An arginine, second from the end of the chain, stands out among the many acidic residues of this site on elongation factor 1-beta from Methanosarcina acetivorans. Our binder is an antibody Fv. All structures and outcomes here are computational predictions, so every effect on binding is an estimate that no experiment has tested.

Target: MGDVAAKIKIMPESIETDLAELKEKIKAVIPAKADLHGDIVEEPIAFGLKALIVTLIVNDEEGGTEPAEEAFAKVSGVENVQVLEAYRI

Starting design: VH: QVQLVQSGAEVKKPGASVKVSCKASGYDFTIYNINWMRQAPGQGLEWMGWISPRRYKTTYADKFQGRVTFTLDTSISTAYMELSRLRSDDTAVYYCARLGVDEEAGPYWGQGTLVTVSS VL: DVVMTQSPLSLPVTLGQPASISCRSSQSVVYSGTINQLHWYLQKPGQSPQLLIYLASNRASGVPDRFSGSGSGTDFTLKISRVEAEDVGVYYCMQDAKDPFTFGQGTKLEIK

Folding the sequences together gives this model.
């Protein structure tokens, strides 16, 4: 399975988490073999809480989404990382 | 708006080749694969393979390996499918498609190209 | 290859009644542990296929809410809560988890 565009949801730890700072931390740990597609989008969840939506182009022969999931989960300020969607591109 | 426009219908004799074009517009042609499918009259859909402008790479379904070639001309945002050594059971409508669905986009299918192979 | 098996292949339905189509894959079509790479298309007479449901359960843009998809792994279902005349055509499930991409045989829905 060649290139895949994966939508990854990142839940911040709280409504007080600085999302601009979190976006920069997330960009810094994107695996070298994955490409950020577009901007990291903020999505409202409830009561001022927003998730970050990261779309990455990954390749299954290079580990797919797993390296990014692991890297993002270690970032300070991240509560949860979940792959929402995956599209062959 | 995204559009895939295919070349017109073809009539071929057994043993010949056919080349179907698929002109894309409305998106960055260099990002997304073009997939090729076919559908024989009264039959289901069959995937033939894809070509990746990102990777400069093709994948062909085993059934077509050795008979089909996918190419691109990125300067005119056009994909091509060439099928050689045609047989009567290659009679079908051939589709190109950008199958990926992102936020508000896709999939996009061409209108189909009827290829008739008859003696 | 992943074999996609649809049931039934012919589905005559009375207007306004529900319809249900089954799709079973010979192998799991799950990507990344959780994402079902299973899609439903409708091909109306004389037209290119159009997407109805992607990733097992998400309705494509503009698809009425009487269409719903469910299932996971190898066993998937498309439901139409009330069939309308415009629903006539051939329904295909398709997987793109593994190359080659494969379609089910098609289910022809007709109004009886």
């Amino acid at each position: 399975m060649g290139d895949v565009a994966a939508k990854i949801k990142i839940m911040p730890e709280s409504i007080e988490t600085d999302l601009a700072e979190l976006k920069e931390k997330i960009k810094a740990v994107i695996p070298a073999k994955a490409d950020l597609h577009g901007d990291i989008v903020e999505e409202p969840i409830a009561f001022g809480l927003k998730a970050l939506i990261v779309t990455l182009i990954v390749n299954d022969e290079e580990g797919g989404t797993e390296p990014a999931e692991e890297a993002f989960a270690k970032v300070s300020g991240v509560e949860n990382v979940q792959v929402l969607e995956a599209y062959r591109i | 708006q995204v559009q895939l426009v295919q070349s017109g219908a073809e009539v071929k004799k057994p043993g010949a080749s056919v080349k179907v074009s698929c002109k894309a517009s409305g998106y960055d042609f260099t990002i997304y694969n073009i997939n090729w499918m076919r559908q024989a009259p009264g039959q289901g859909l069959e995937w033939m393979g894809w070509i990746s402008p990102r990777r400069y790479k093709t994948t062909y379904a085993d059934k077509f390996q050795g008979r089909v070639t996918f190419t691109l001309d990125t300067s005119i945002s056009t994909a091509y499918m060439e099928l050689s050594r045609l047989r009567s059971d290659d009679t079908a409508v051939y589709y190109c498609a950008r199958l990926g669905v992102d936020e508000e986009a896709g999939p996009y299918w061409g209108q189909g190209t009827l290829v008739t192979v008859s003696s | 290859d992943v074999v996609m098996t649809q049931s039934p292949l012919s589905l005559p339905v009375t207007l306004g009644q529900p319809a249900s189509i089954s799709c079973r894959s010979s192998q799991s079509v799950v990507y990344s542990g959780t994402i079902n790479q299973l899609h439903w298309y409708l091909q109306k007479p004389g037209q290119s296929p159009q997407l109805l449901i992607y990733l097992a359960s998400n309705r494509a843009s503009g698809v009425p809410d009487r269409f719903s998809g469910s299932g996971s792994g190898t066993d998937f279902t498309l439901k139409i809560s009330r069939v309308e005349a415009e629903d006539v055509g051939v329904y295909y499930c398709m997987q793109d988890a593994k190359d080659p991409f494969t379609f089910g045989q098609g289910t022809k829905l007709e109004i009886k």

Numbering runs sequentially along each chain. Binder residues are marked heavy-chain or light-chain; unmarked residues are the target's.

Q: Heavy-chain R54 forms salt bridges with D3 and D35 and touches I57, while light-chain F101 rests against R88. What do heavy-chain R54Y and light-chain F101T do?

A: The design ranks worse, so we keep the start. Tyrosine hydrogen-bonds to D35 and touches I57 and I89, while threonine hardly reaches R88. Lost charge pairing and lost packing may both matter.

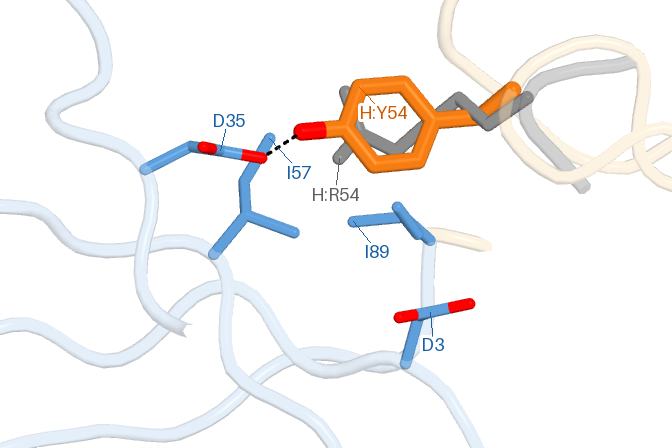
Heavy-chain R54Y, with the old side chain gray, the new one orange, and target D3, D35, I57 and I89 blue. Throughout, dashed lines are the polar contacts of just the one model drawn; the description keeps to bonds found in a majority of the models.

Q: Heavy-chain R55 pairs with D3, light-chain L55 touches E85 and Y87, and light-chain D96 holds R88. What about heavy-chain R55D with light-chain L55Y and D96E?

A: This also ranks worse. Tyrosine bonds to the A86 backbone and glutamate keeps R88, but aspartate finds no steady partner and heavy-chain R54 loses D35 and I57. The acidic patch probably disfavors another acid.

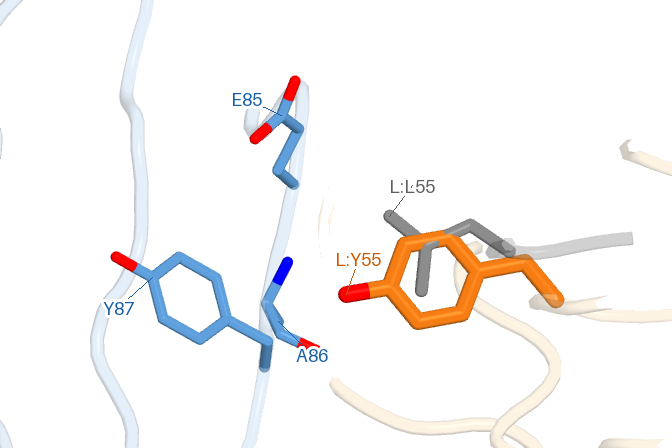
Light-chain L55Y beside E85, A86 and Y87.

Q: Heavy-chain Y56 has no lasting contact, and heavy-chain V101 leans on Y87. How do heavy-chain Y56G and V101P fare?

A: They rank slightly better, giving the best design so far. Proline stays on Y87, glycine has no partner, and light-chain I35 gains E85. These contacts do not clearly explain the gain.

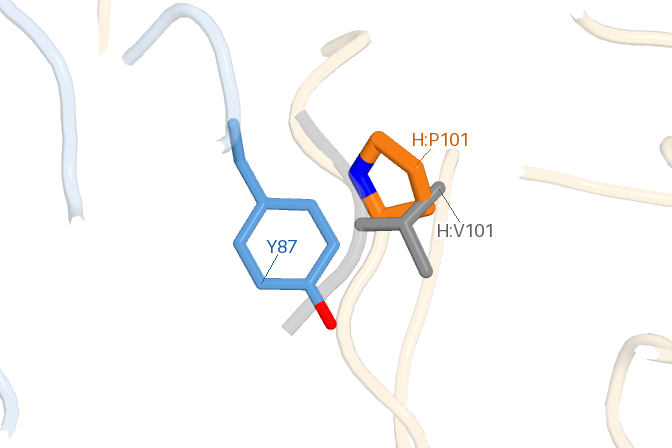
Heavy-chain V101P beside Y87.

Q: Heavy-chain Y32 touches I89. Light-chain Y31 contacts M1, V4, D60 and A86, and light-chain Q37 bonds to the A86 backbone. What follows from heavy-chain Y32W with light-chain Y31L and Q37M?

A: The ranking is about level, and the edits are dropped. Tryptophan keeps I89, leucine keeps only V4, and methionine lies against A86 and Y87. Gains and losses may cancel.

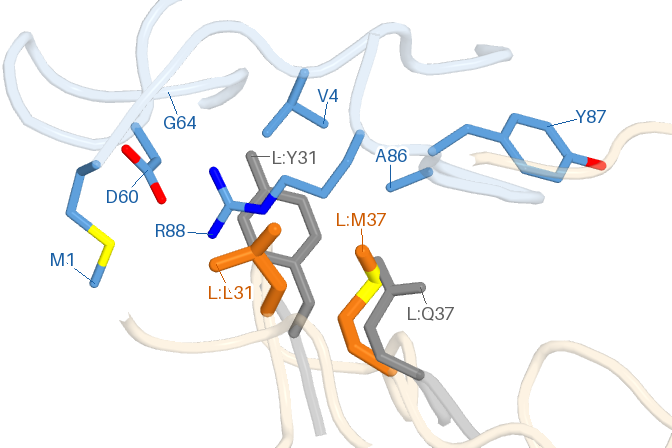
Light-chain Y31L and Q37M near V4, D60, A86 and Y87.

Q: Heavy-chain P101 touches Y87, light-chain Q37 bonds to A86, and light-chain F101 meets R88. How about heavy-chain P101I with light-chain Q37F and F101Y?

A: This round ranks better, and all three edits carry forward. Isoleucine and tyrosine keep the old partners, while phenylalanine spans V4, A86, Y87 and R88. Its broad packing plausibly outweighs one hydrogen bond, though its share is not isolated.

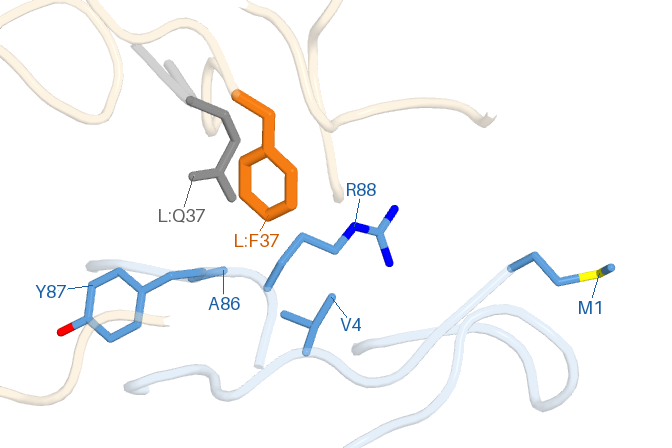
Light-chain Q37F among V4, A86, Y87 and R88.

Q: Light-chain F37 now covers those four residues, light-chain Y31 touches V4 and A86 and bonds to D60, and heavy-chain W50 grazes M1 and G2. What of heavy-chain W50L with light-chain Y31L and F37M?

A: The result ranks far worse. Heavy-chain L50 meets M1, but light-chain L31 touches only D60, and methionine only Y87 and R88. Taking both rings off V4 and A86 is a likely cost.

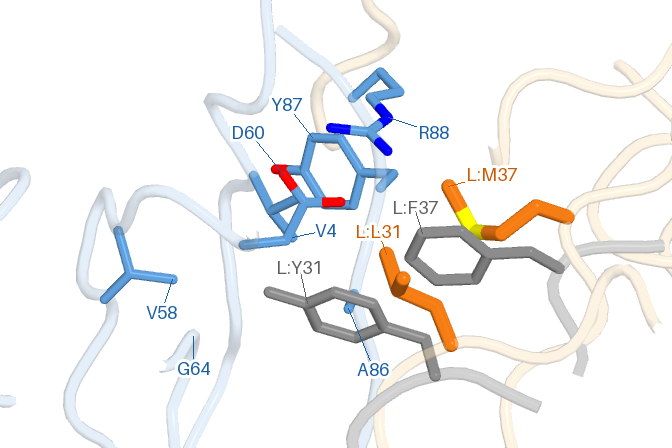
Light-chain Y31L and F37M near V4, D60, A86, Y87 and R88.

Q: Heavy-chain I101 sits on Y87, and light-chain Y31 on V4, A86 and D60. What happens with heavy-chain I101D and light-chain Y31E?

A: They rank far worse. Aspartate keeps Y87 but lies near E85, and glutamate lies near D60, suggesting charge repulsion at both places.

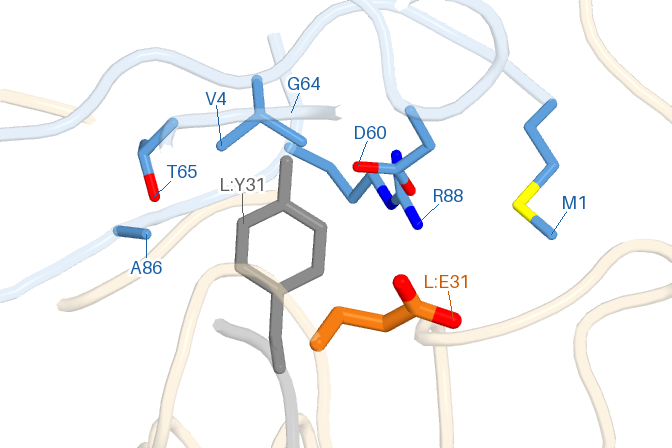
Light-chain Y31E near V4, D60 and A86.

Q: Light-chain I35 touches A86, which light-chain Y31 contacts along with V4 and D60. Where do light-chain Y31V and I35Y rank?

A: Far worse than the best design so far. The new tyrosine bonds to the backbone of V83, L84 and E85, but valine only skims the target, and other contacts with T65, Y87 and R88 vanish. The added bonds apparently cannot compensate.

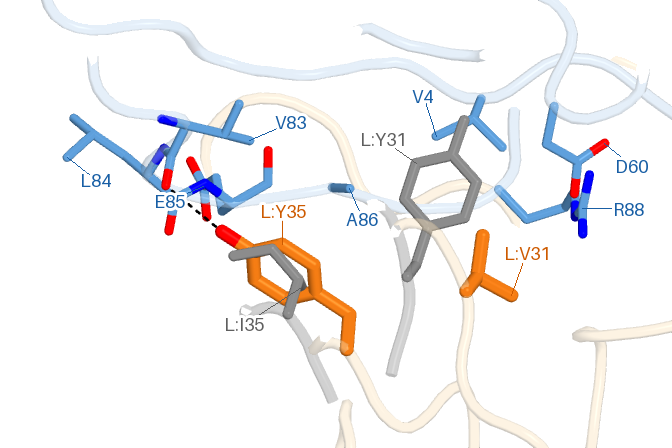
Light-chain I35Y and Y31V near V4, D60 and V83 through A86.

Q: Heavy-chain N33 pairs backbones with I89, light-chain F37 covers V4 and A86 through R88, and the light-chain A97 backbone bonds to R88. What about heavy-chain N33I with light-chain F37Q and A97N?

A: The combination ranks worse. Asparagine keeps the R88 bond, isoleucine touches I89 without the backbone bond, and glutamine trades the ring's packing for a bond to A86. Either loss could be responsible.

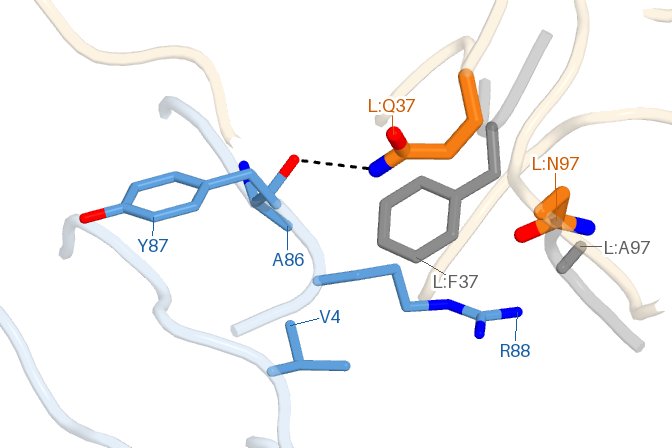
Light-chain F37Q and A97N near V4, A86, Y87 and R88.

Q: Heavy-chain R54 engages D3, D35 and I57, light-chain Y31 meets V4, D60 and A86, and light-chain S32 bonds to T65. How does heavy-chain R54L fare with light-chain Y31L and S32Y?

A: It ranks worse. The new tyrosine takes over V4, A86 and the D60 bond, but heavy-chain L54 retains only I57. The missing salt bridges are one plausible cause.

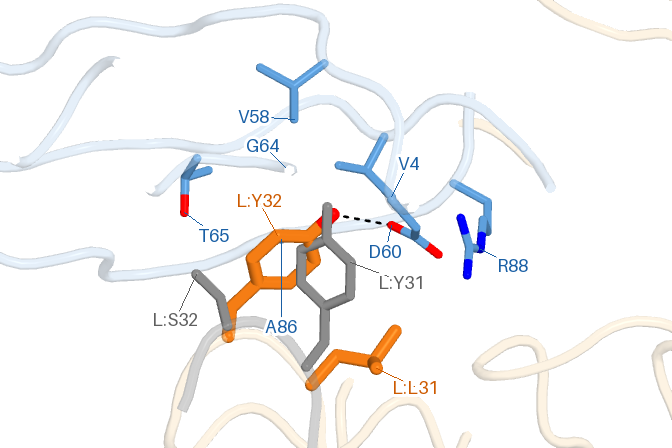
Light-chain S32Y and Y31L near V4, D60, G64, T65 and A86.

Q: With heavy-chain R54 on D3, D35 and I57, and heavy-chain I101 on Y87, what do heavy-chain R54I and I101F bring?

A: A worse ranking. Phenylalanine still meets Y87, whereas isoleucine merely brushes D3. Again, the two acids seem to favor a positive partner.

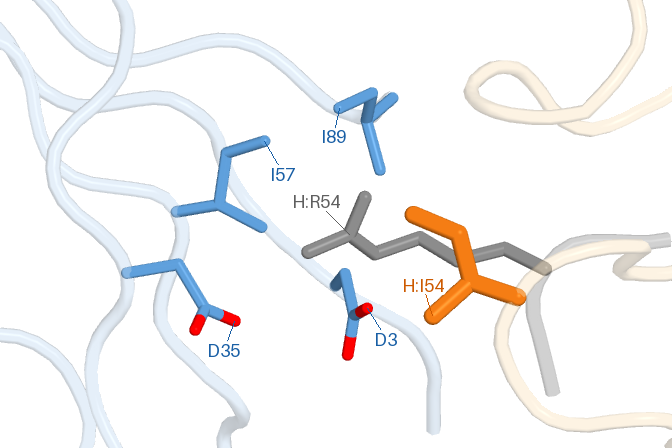
Heavy-chain R54I near D3, D35 and I57.

Q: Light-chain F37 spans V4 and A86 through R88, and light-chain Y101 touches R88. What if light-chain F37Q and Y101F restore the starting residues?

A: The reversal ranks worse. Phenylalanine keeps R88, while glutamine offers just its A86 bond. This supports the removed pair, with the contacts pointing toward light-chain F37.

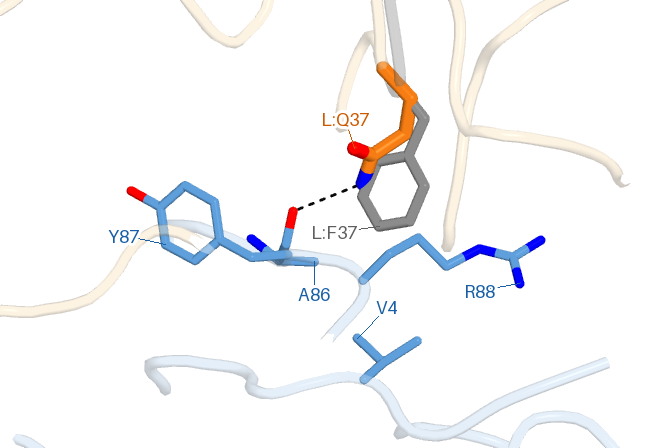
Light-chain F37Q beside V4, A86, Y87 and R88.

Q: Heavy-chain G100 grazes R88 and I89, light-chain T34 has no steady partner, and light-chain F37 covers V4 and A86 through R88. What of heavy-chain G100V with light-chain T34V and F37Q?

A: This round ranks far worse. Heavy-chain V100 reaches Y87, light-chain V34 stays unengaged, and glutamine again bonds only to A86. Beyond the lost ring, replacing a flexible glycine may strain its loop.

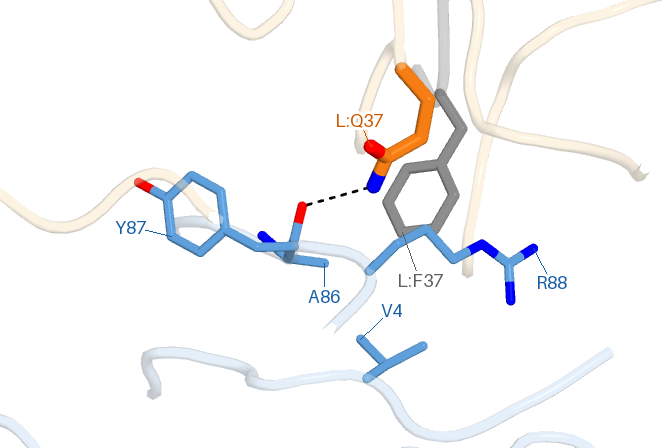
Light-chain F37Q with V4 and A86 through R88.

Q: Heavy-chain G56 lacks a partner, heavy-chain E103 forms a salt bridge with K7, and the light-chain A97 backbone bonds to R88. How do heavy-chain G56D and E103D fare with light-chain A97V?

A: They rank better and become part of the best design so far. Heavy-chain D56 has no steady contact, heavy-chain D103 loses K7 and grazes Y87, and valine keeps the R88 bond. Light-chain Y31 also loses its D60 bond. The contacts leave this gain unexplained.

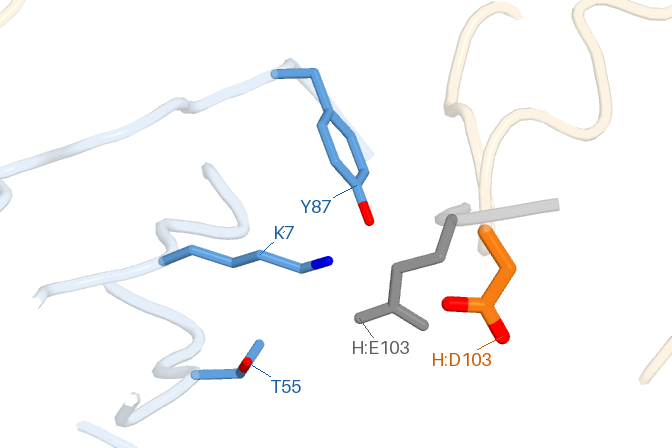
Heavy-chain E103D near K7, T55 and Y87.

Q: Heavy-chain N33 holds I89 and light-chain D96 holds R88, each through packing and a backbone bond. What about heavy-chain N33D and light-chain D96N?

A: The pair ranks worse. Both keep their contacts, but light-chain S32 loses T65 and light-chain Y101 loses R88, so the cost may be indirect.

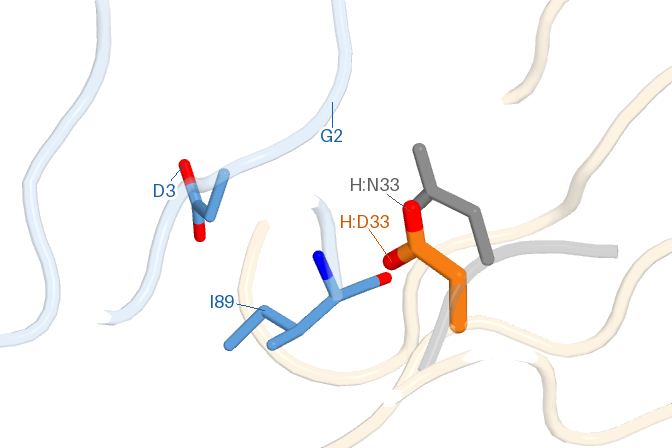
Heavy-chain N33D near G2, D3 and I89.

Q: Light-chain I35 touches V83 and E85, while light-chain D96 and Y101 both meet R88. What comes of light-chain I35V, D96Q and Y101D?

A: A far worse ranking. Valine shifts to A86 and glutamine keeps R88, but aspartate makes no lasting contact. R88 may prefer a ring here even to an opposite charge, though three edits share the result.

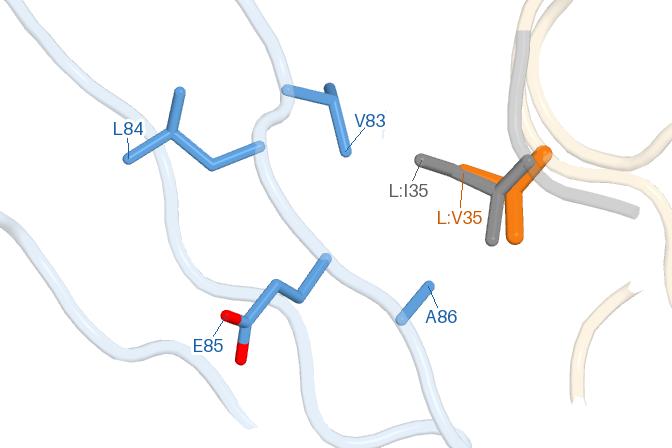
Light-chain I35V beside V83 through A86.

The overall best design carries heavy-chain Y56D, V101I and E103D with light-chain Q37F, A97V and F101Y. It ranks far better than the start, and its interface is predicted with moderate confidence.

Final design: VH: QVQLVQSGAEVKKPGASVKVSCKASGYDFTIYNINWMRQAPGQGLEWMGWISPRRDKTTYADKFQGRVTFTLDTSISTAYMELSRLRSDDTAVYYCARLGIDDEAGPYWGQGTLVTVSS VL: DVVMTQSPLSLPVTLGQPASISCRSSQSVVYSGTINFLHWYLQKPGQSPQLLIYLASNRASGVPDRFSGSGSGTDFTLKISRVEAEDVGVYYCMQDVKDPYTFGQGTKLEIK

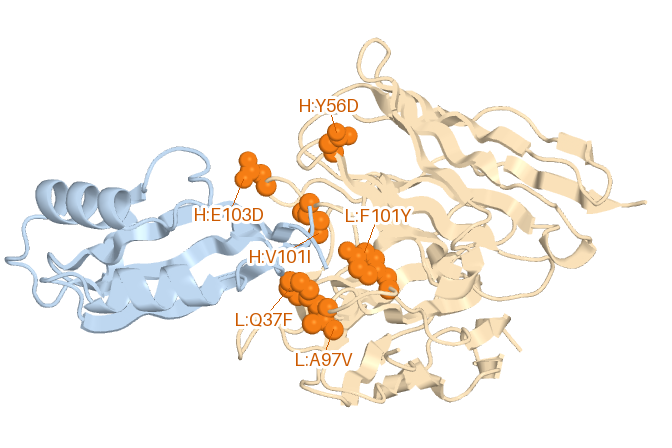
The final complex, with the target pale blue, the binder pale orange, and side chains that differ from the start as orange spheres.

So what does this target want? Judging from edits made in groups, the predictions favor covering its last strand with rings and nonpolar side chains: light-chain F37 across V4 and A86 through R88, light-chain Y31 on V4 and A86, light-chain Y101 on R88, and heavy-chain I101 on Y87. Backbone bonds from heavy-chain N33 and light-chain D96 and V97 secure the target's tail, while heavy-chain R54 and R55 supply positive charge to the patch formed by D3 and D35.

The predictions generally disfavor removing those arginines, exchanging the light-chain rings for smaller side chains, or placing acids at light-chain 31 and heavy-chain 101, close to the target's D60 and E85.